# Side-chain swaps in a minibinder against a putative restriction endonuclease

The target is a putative restriction endonuclease domain-containing protein from Oscillatoriophycideae.

Target sequence: MIGTTESVSLDRYRQTEQVCESRHEYHDGEVWEMPGASLNHNTIVVNLIARLKSCQTPPPLRLFSSDMRLWIPDYRRGLYPDIMVVLGDVLLNGDRDDEILNPSLIIEVLSPSTATFDRGDKFLFYRSIPQFQDYLLISQSDYRLEHYHRTSASQWLFEDYLSRNCEILLPSLGITLNGEDIYADVQIST

Starting binder sequence: MAVFDTLEEAIEDLRRHPSPNIQFIIKVGDLYVTVYDASEDPEEFLRLYGLLNTPEEVRRLARR

In silico complex, binder last:
């Protein structure tokens, strides 16, 4: 290990990622394996996908799950958010068909192993995306949702919701999600 | 910290207090709290504000 650790090139990461059984994030030369998802995590994601697919938006939305890679050029990060929403045309990275650039909404379902990163560095990386307007963080261990909405290039409105009996307006999409739908069939210990 | 009744006032307040770092508006009930510079530990600062301040506490701290 001494003096021999090399960063992984982006081309090498992409080649390896095409054949791997699991997903790995790319962090400017480092490759990190993504943790597995719990039953609660999966249930929340399914509920969100069902609700978002039922929405009518102008322009139409494109919805992506955690198998679609987000490329963030400013930080040289390749990530897999739990849910990404693009309004209108999907912008791809160069001639590739497996890296998108332009989500307006990102949703992360928090786990103990990822929560600090999702609130900290991931939010920093996501804020560099010009189209990124809404960030929703959803706890799987209590009824807590955190919403960040961009009000200008460097300014964000933050609101949290501490009950499943809530409605969350997502201004980028012009839609409202409700906590009862998000947490349907989710079992949370008190 | 400054406290406003409308999002428009909070946005204007931040415009008058520019920062090279990230700024937040925290919604607490019907009130909007401006944070001029959250660069050092923005996650912990926002969590503390979101978890510890009720609308009643924010009104008590406000000078309005």
């Amino acid at each position: 290990m001494i003096g021999t650790t090399e960063s992984v090139s982006l081309d090498r990461y992409r080649q390896t990622e095409q054949v791997c059984e699991s997903r790995h994030e790319y962090h400017d030369g480092e490759v990190w394996e993504m943790p597995g998802a719990s039953l609660n995590h999966n249930t929340i994601v399914v509920n969100l996908i069902a609700r978002l697919k039922s929405c009518q938006t102008p322009p139409p939305l494109r919805l992506f799950s955690s198998d679609m890679r987000l490329w963030i050029p400013d930080y040289r990060r390749g990530l897999y958010p739990d849910i990404m929403v693009v309004l209108g045309d999907v912008l791809l990275n160069g001639d590739r068909d497996d890296e998108i650039l332009n989500p307006s909404l990102i949703i992360e379902v928090l786990s103990p192993s990822t929560a600090t990163f999702d609130r900290g560095d991931k939010f920093l990386f996501y804020r560099s995306i010009p189209q990124f307007q809404d960030y929703l963080l959803i706890s799987q261990s209590d009824y807590r949702l955190e919403h960040y909405h961009r009000t200008s290039a460097s300014q964000w409105l933050f609101e949290d919701y501490l009950s499943r009996n809530c409605e969350i307006l997502l201004p980028s999409l012009g839609i409202t999600l409700n906590g009862e739908d998000i947490y349907a069939d989710v079992q949370i210990s008190t | 910290m400054a406290v406003f009744d409308t999002l428009e006032e909070a946005i204007e307040d931040l415009r008058r207090h520019p920062s090279p770092n990230i700024q937040f508006i925290i919604k607490v009930g019907d009130l909007y709290v401006t944070v001029y510079d959250a660069s050092e530990d923005p996650e912990e600062f926002l969590r503390l504000y979101g978890l510890l301040n009720t609308p009643e506490e924010v009104r008590r701290l406000a000078r309005r």

All structures and outcomes here are computed rather than measured, with each effect judged by comparing predicted interfaces.

## Glutamine in place of Glu43, lysine in place of Tyr49

Problem: Imagine a mutant that differs from the starting binder only by these swaps in its second helix. How would its affinity compare?

Solution: Its predicted affinity is much higher. Tyr49 has no steady target contact, whereas Lys49 lies against the target's Phe158 and forms a salt bridge with Asp160. Gln43 only grazes the target's Thr116, where glutamate rested. The binder's Pro42 now meets the target's Gly120, and its Phe45 reaches Tyr148 and Phe158. Lysine's long chain and positive tip plausibly drive the gain, though this pair does not isolate them. Both swaps enter the baseline, the best design so far.

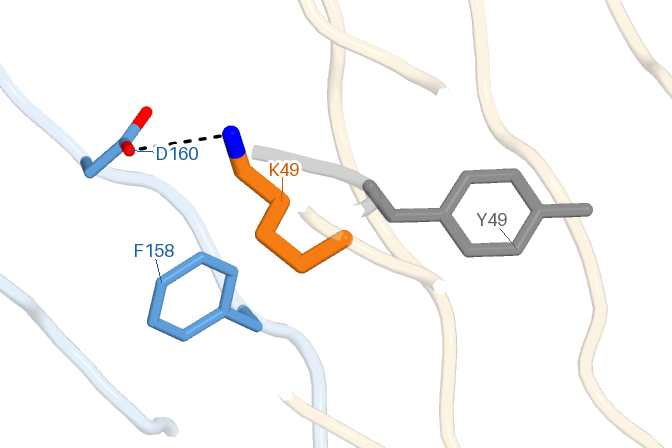
Lysine in place of Tyr49 beside the target's Phe158 and Asp160, with the old side chain gray, the new one orange and target residues blue. Here and below, any dashes link polar atoms that lie close in one sampled model; some don't hold up in repeat predictions, and the text doesn't count them.

## Isoleucine in place of Leu14, arginine in place of Pro42

Problem: If these swaps went into the binder, would the complex be more or less stable?

Solution: The modelled complex is less stable. In the first helix, Ile14 keeps leucine's contact with the target's Gln155, but Arg42 only brushes the target's Gly120. A compact proline may fit this helical surface better than a long, charged arginine. The baseline stays.

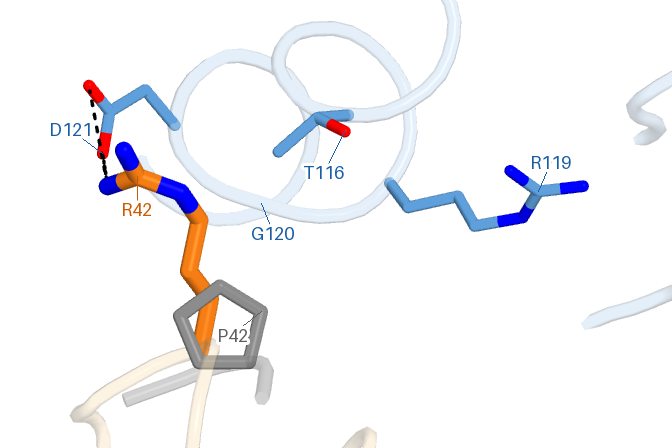
Arginine in place of Pro42, with the target's Thr116, Arg119, Gly120 and Asp121.

## Glutamine in place of Leu14, methionine in place of Phe45

Problem: Does this mutant gain or lose affinity relative to the baseline?

Solution: It is predicted to lose affinity. Gln14 still meets the target's Gln155, while Met45 keeps only Phe158 of phenylalanine's two target partners, losing Tyr148. A broad ring may span that aromatic pair better than a flexible chain. Neither swap is kept.

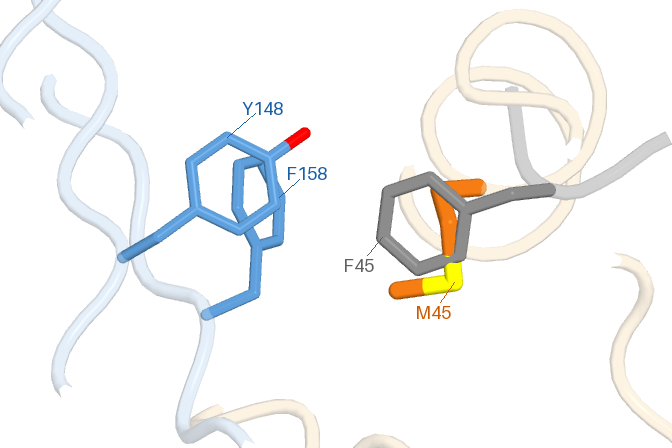
Methionine in place of Phe45, with the target's Tyr148 and Phe158.

## Leucine in place of Ile25, serine in place of Lys27

Problem: Picture the baseline with just these changes to its first strand. How would its affinity compare?

Solution: Predicted affinity is far lower, and no reliable pose emerges. In the baseline, Ile25 and Lys27 pair with a target strand through backbone hydrogen bonds to Trp156 and Phe158. Ile25 also rests on that strand's Leu157, and Lys27 forms a salt bridge with Glu159. Serine lacks the charge, and leucine favors strands less than isoleucine, so either could contribute. The baseline stands.

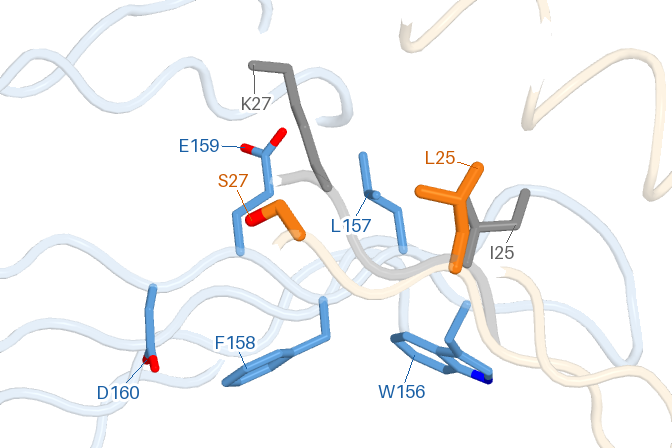
Leucine in place of Ile25 and serine in place of Lys27, with target residues Trp156 through Asp160.

## Isoleucine in place of Lys27, histidine in place of Tyr32

Problem: Would these binder swaps make the complex more or less stable?

Solution: It is predicted to be much less stable, with the binder's placement uncertain. Isoleucine cannot replace the salt bridge to the target's Glu159. In the binder's second strand, histidine offers a smaller, more polar ring where Tyr32 covers the target's Leu157. Both changes may matter, and both are dropped.

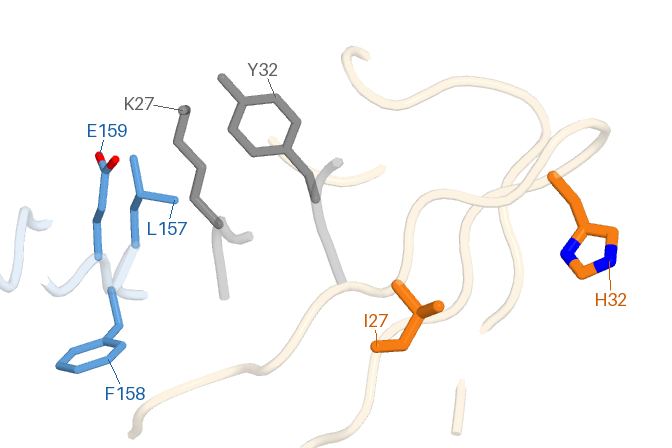
Isoleucine in place of Lys27 and histidine in place of Tyr32, laid onto the baseline pose beside the target's Leu157, Phe158 and Glu159.

## Valine in place of Ile25, aspartate in place of Tyr32

Problem: Is affinity gained or lost with this pair?

Solution: A large loss is predicted, with no dependable pose. Both original binder residues touch the target's Leu157. Valine suits a strand but is shorter, and aspartate brings charge to a greasy contact, so the pair probably leaves that leucine poorly covered. The baseline is unchanged.

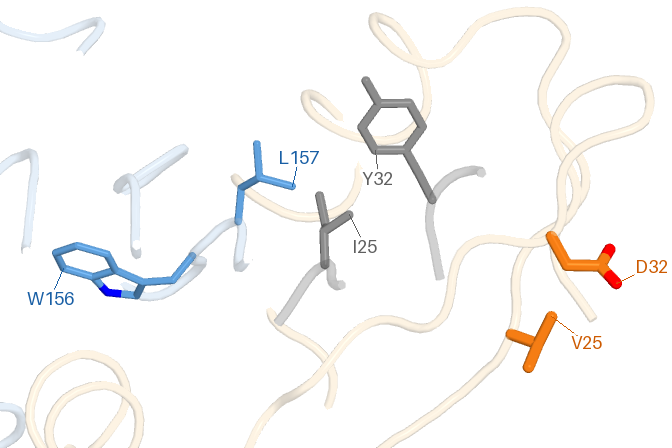
Valine in place of Ile25 and aspartate in place of Tyr32, laid onto the baseline pose beside the target's Trp156 and Leu157.

## Glutamine in place of Asn21, proline in place of Ile25

Problem: Suppose a binder differs from the baseline only here. Is its affinity higher or lower?

Solution: Its computed affinity is far lower, and its pose is unresolved. The binder's loop residue Asn21 only skims the target's Ser154. Proline is the likelier culprit, since it lacks the backbone amide hydrogen that Ile25 offers for strand pairing. Neither swap carries forward.

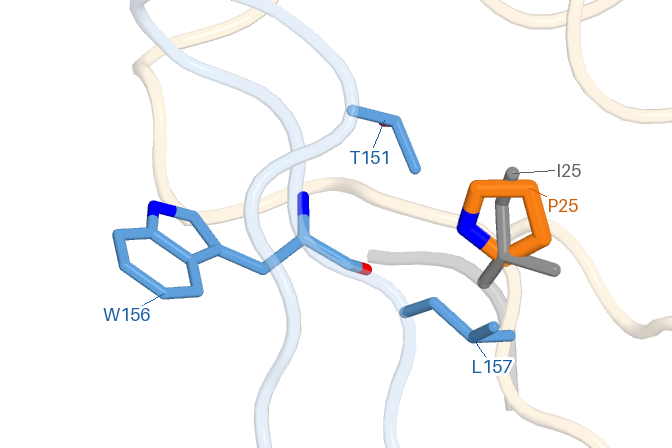
Proline in place of Ile25, laid onto the baseline pose beside the target's Thr151, Trp156 and Leu157.

## Glutamate in place of Phe24, aspartate in place of Lys27

Problem: With these swaps in the binder's first strand, how stable would the complex be?

Solution: It is expected to be much less stable, and no trustworthy pose appears. Phe24 normally nestles against the target's Phe123, Tyr148 and Trp156, an aromatic patch likely to disfavor a charge. Asp27 could also repel its former partner on the target, Glu159. The baseline holds.

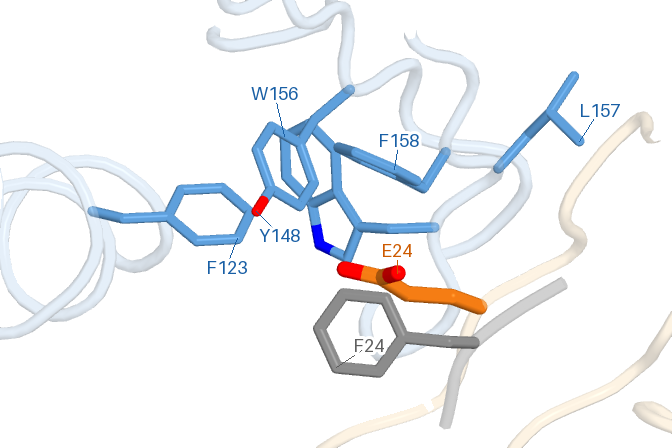
Glutamate in place of Phe24, laid onto the baseline pose with target residues including Phe123, Tyr148 and Trp156.

## Lysine in place of Ile22, glycine in place of Gln23

Problem: Does the binder gain or lose affinity with these swaps?

Solution: It loses predicted affinity. Ile22, in a loop, lies against the target's Arg127 and Trp156, while Lys22 merely brushes Ser154. Gly23 loses glutamine's hydrogen bonds to the target's Ser154, Gln155 and Trp156. Elsewhere, the binder's Ser39 gains a backbone hydrogen bond to Arg127, but its Phe45 leaves Phe158. Repulsion from Arg127 and glycine's flexibility may loosen this end of the strand. The mutant is set aside.

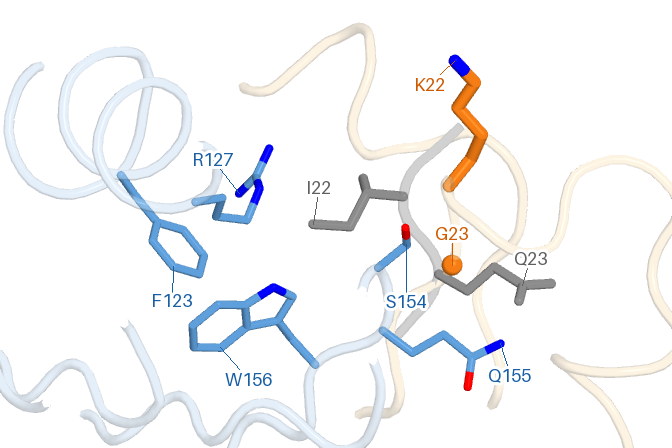
Lysine in place of Ile22 and glycine in place of Gln23, with the target's Phe123, Arg127 and Ser154 through Trp156.

## Serine in place of Asp37

Problem: Imagine this single swap in a binder loop. How would affinity compare with the baseline?

Solution: Predicted affinity is roughly unchanged. Neither aspartate nor serine makes steady contact with the target, so the charge here seems to matter little. The baseline retains Asp37.

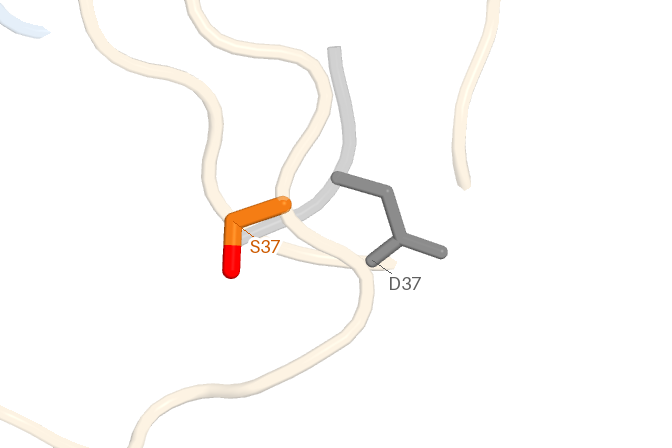
Serine in place of Asp37, with no target residue close enough to draw.

## Phenylalanine in place of Leu14, tyrosine in place of Ile25

Problem: If both rings went into the binder, would the complex be more or less stable?

Solution: The prediction is a far less stable complex with no settled pose. Leu14 and Ile25 ordinarily meet the target's Gln155 and Leu157, respectively. Larger rings may crowd that face of the target strand, though their effects cannot be separated. Both swaps are discarded.

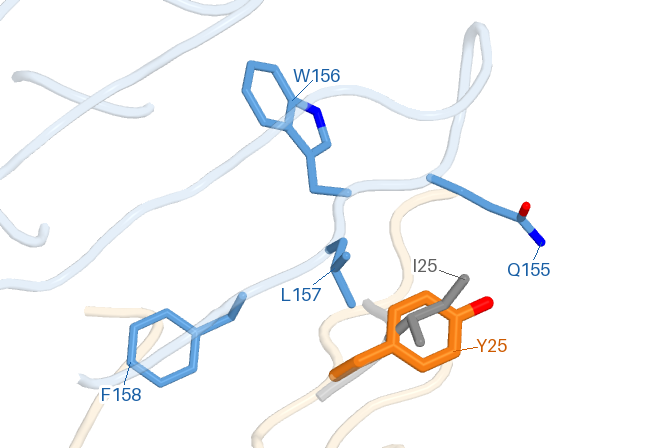
Tyrosine in place of Ile25, with target residues Gln155 through Phe158.

## Phenylalanine in place of Leu14, glutamate in place of Lys27

Problem: Can you tell whether this mutant gains or loses affinity?

Solution: Its predicted affinity falls sharply, and it cannot be placed reliably. Glu27 would turn the salt bridge with the target's Glu159 into a meeting of like charges. Phe14 may add crowding near the target's Gln155, so charge cannot take all the blame. The baseline remains.

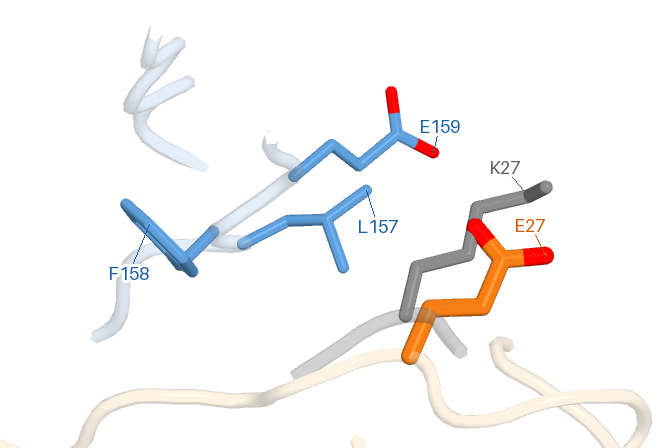
Glutamate in place of Lys27, with the target's Leu157, Phe158 and Glu159.

## Tryptophan in place of Ile22, isoleucine in place of Gln23

Problem: Consider a binder with only these two changes. How does its affinity compare with the baseline?

Solution: Its modelled affinity is much lower. Trp22 keeps the target's Arg127 and Trp156 and adds Ala153 and Ser154. Ile23 preserves the backbone pairing and still touches the target's Gln155, but loses the hydrogen bond to it. That loss or tryptophan's bulk may contribute, though the contacts do not explain so large a drop. Neither swap is kept.

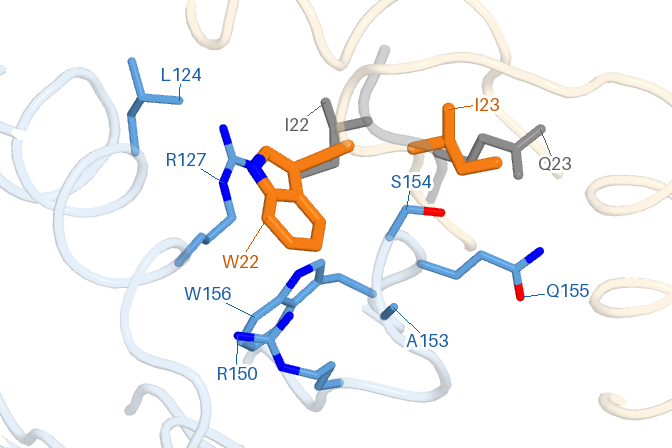
Tryptophan in place of Ile22 and isoleucine in place of Gln23, with target residues including Arg127 and Ala153 through Trp156.

## Proline in place of Thr34, serine in place of Asp37

Problem: Would the complex be more or less stable with this pair in the binder?

Solution: It is predicted to be more stable. Neither position touches the target steadily, before or after, so contacts give no explanation. Since Ser37 alone makes little difference, Pro34 in the second strand probably matters, by itself or with serine, perhaps by adjusting the binder's shape. Both swaps join the baseline.

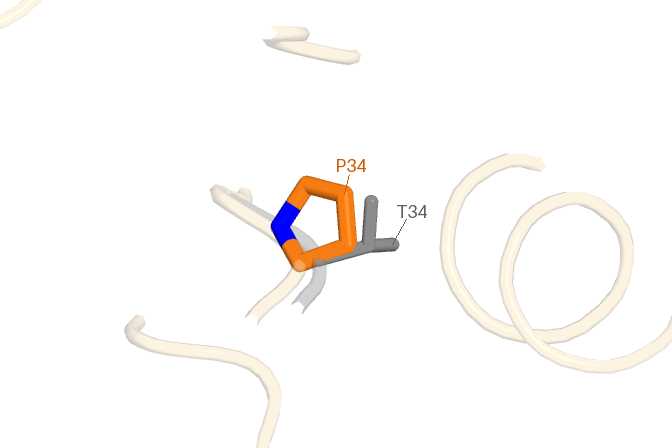
Proline in place of Thr34, with no target residue close enough to draw.

## Glutamate in place of Gln43

Problem: Does returning this binder position to its starting residue gain or lose affinity?

Solution: It gains predicted affinity. Gln43 grazes the target's Thr116 and Glu43 has no steady contact, so direct interactions do not explain the result. Longer-range attraction to the target's Arg119 is one possibility. The result also suggests that Lys49 accounts for the first mutant's gain. Glu43 enters the baseline.

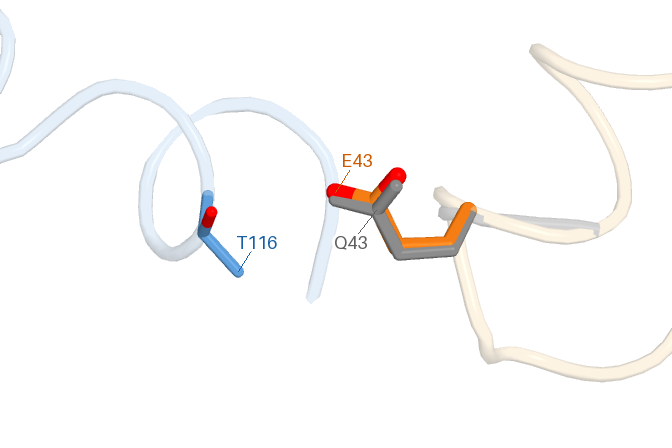
Glutamate in place of Gln43, with the target's Thr116.

## Asparagine in place of Phe24, serine in place of Phe45

Problem: Imagine the updated baseline with these swaps. How would its affinity compare?

Solution: Expected affinity is far lower, with no convincing pose. Together, the two binder rings cover the target's Phe123, Tyr148, Trp156 and Phe158. Small polar side chains would probably leave much of this hydrophobic surface bare. The baseline keeps both phenylalanines.

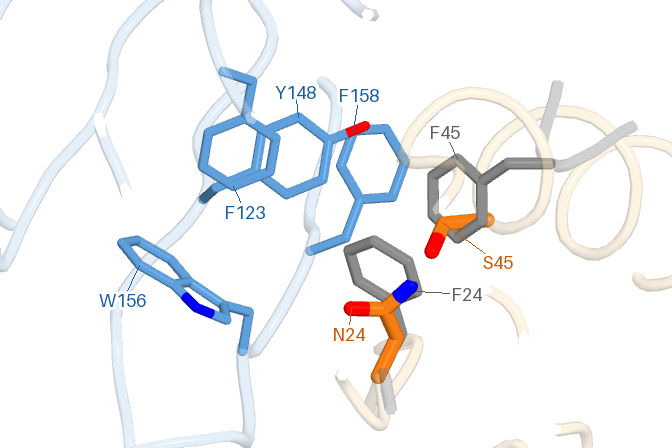
Asparagine in place of Phe24 and serine in place of Phe45, with the target's Phe123, Tyr148, Trp156 and Phe158.

## Phenylalanine in place of Ile25, alanine in place of Lys27

Problem: If the binder took these swaps, would the complex be more or less stable?

Solution: It is computed to be much less stable, and its arrangement is uncertain. Phenylalanine may be too bulky where Ile25 meets the target's Leu157, while alanine has neither the reach nor the charge to engage Glu159. The baseline stays.

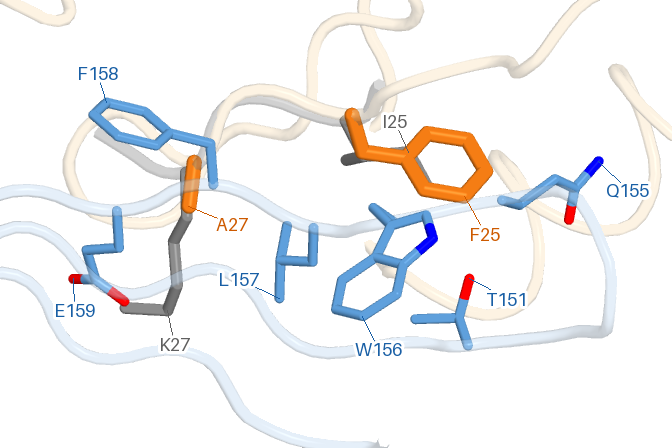
Phenylalanine in place of Ile25 and alanine in place of Lys27, with the target's Thr151 and Gln155 through Glu159.

## Leucine in place of Gln23, leucine in place of Ile25

Problem: Does this mutant gain or lose affinity against the baseline?

Solution: A large loss is predicted. Both binder positions keep their backbone hydrogen bonds, and Leu25 still rests on the target's Leu157. Leu23 loses contact with the target's Gln155, while the binder's Ile22 picks up Ser154. The missing contact or leucine's different branching may matter, but these modest changes do not fully explain the drop. Neither swap is adopted.

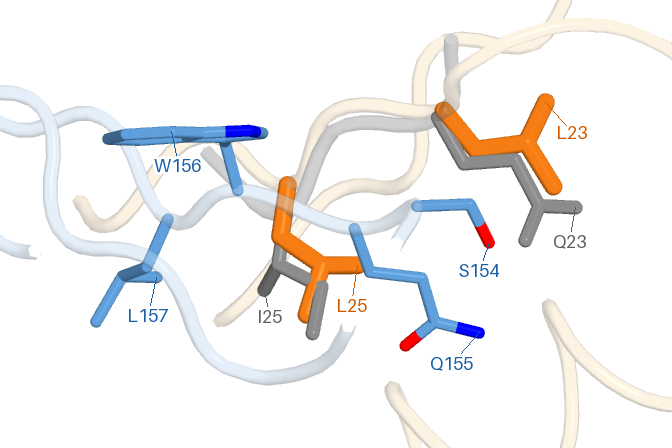
Leucine in place of both Gln23 and Ile25, with target residues Ser154 through Leu157.

## The final design

The best design overall carries proline in place of Thr34, serine in place of Asp37 and lysine in place of Tyr49. Its interface is modelled with confidence, and its predicted affinity is far higher than the starting binder's.

Final binder sequence: MAVFDTLEEAIEDLRRHPSPNIQFIIKVGDLYVPVYSASEDPEEFLRLKGLLNTPEEVRRLARR

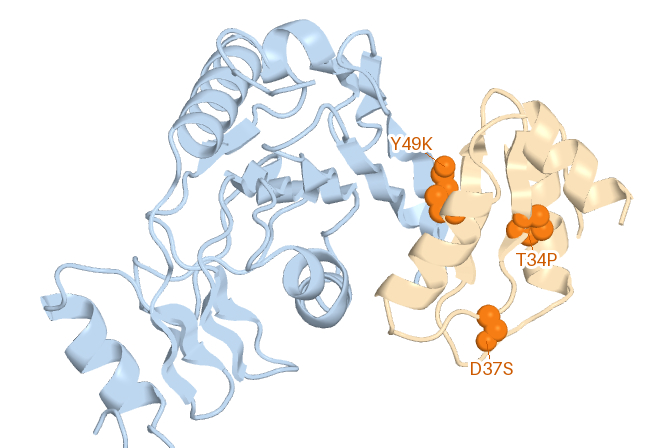
The whole final complex, with the target pale blue, the binder pale orange and side chains that differ from the start as orange spheres.

## What this target wants from a binder

The predictions favor a binder strand whose backbone pairs with the target's Ser154, Trp156 and Phe158. Along it, they favor polar Gln23 beside the target's Gln155, branched Ile25 on Leu157 and positive Lys27 opposite Glu159. The binder's Leu7 and Tyr32 also cover Leu157, and its Leu14 meets Gln155.

The target's aromatic patch appears to want rings, supplied by the binder's Phe24 and Phe45, with hydrophobic Ile22 alongside. Nearby, the favored design sets compact Pro42 against the target's Arg119 and Gly120. It also forms salt bridges from Lys49 to the target's Asp160 and from Glu40 to the target's Arg127. Glu43, and Pro34 together with Ser37, are favored without steady target contact.

The predictions argue against removing or reversing the charge at binder position 27, putting proline or a large ring at 25, making 24 and 45 polar, and replacing Gln23 or Tyr32. These warnings come from paired swaps, so each position's share is inferred. Even conservative swaps and added contacts deserve caution along the paired strand.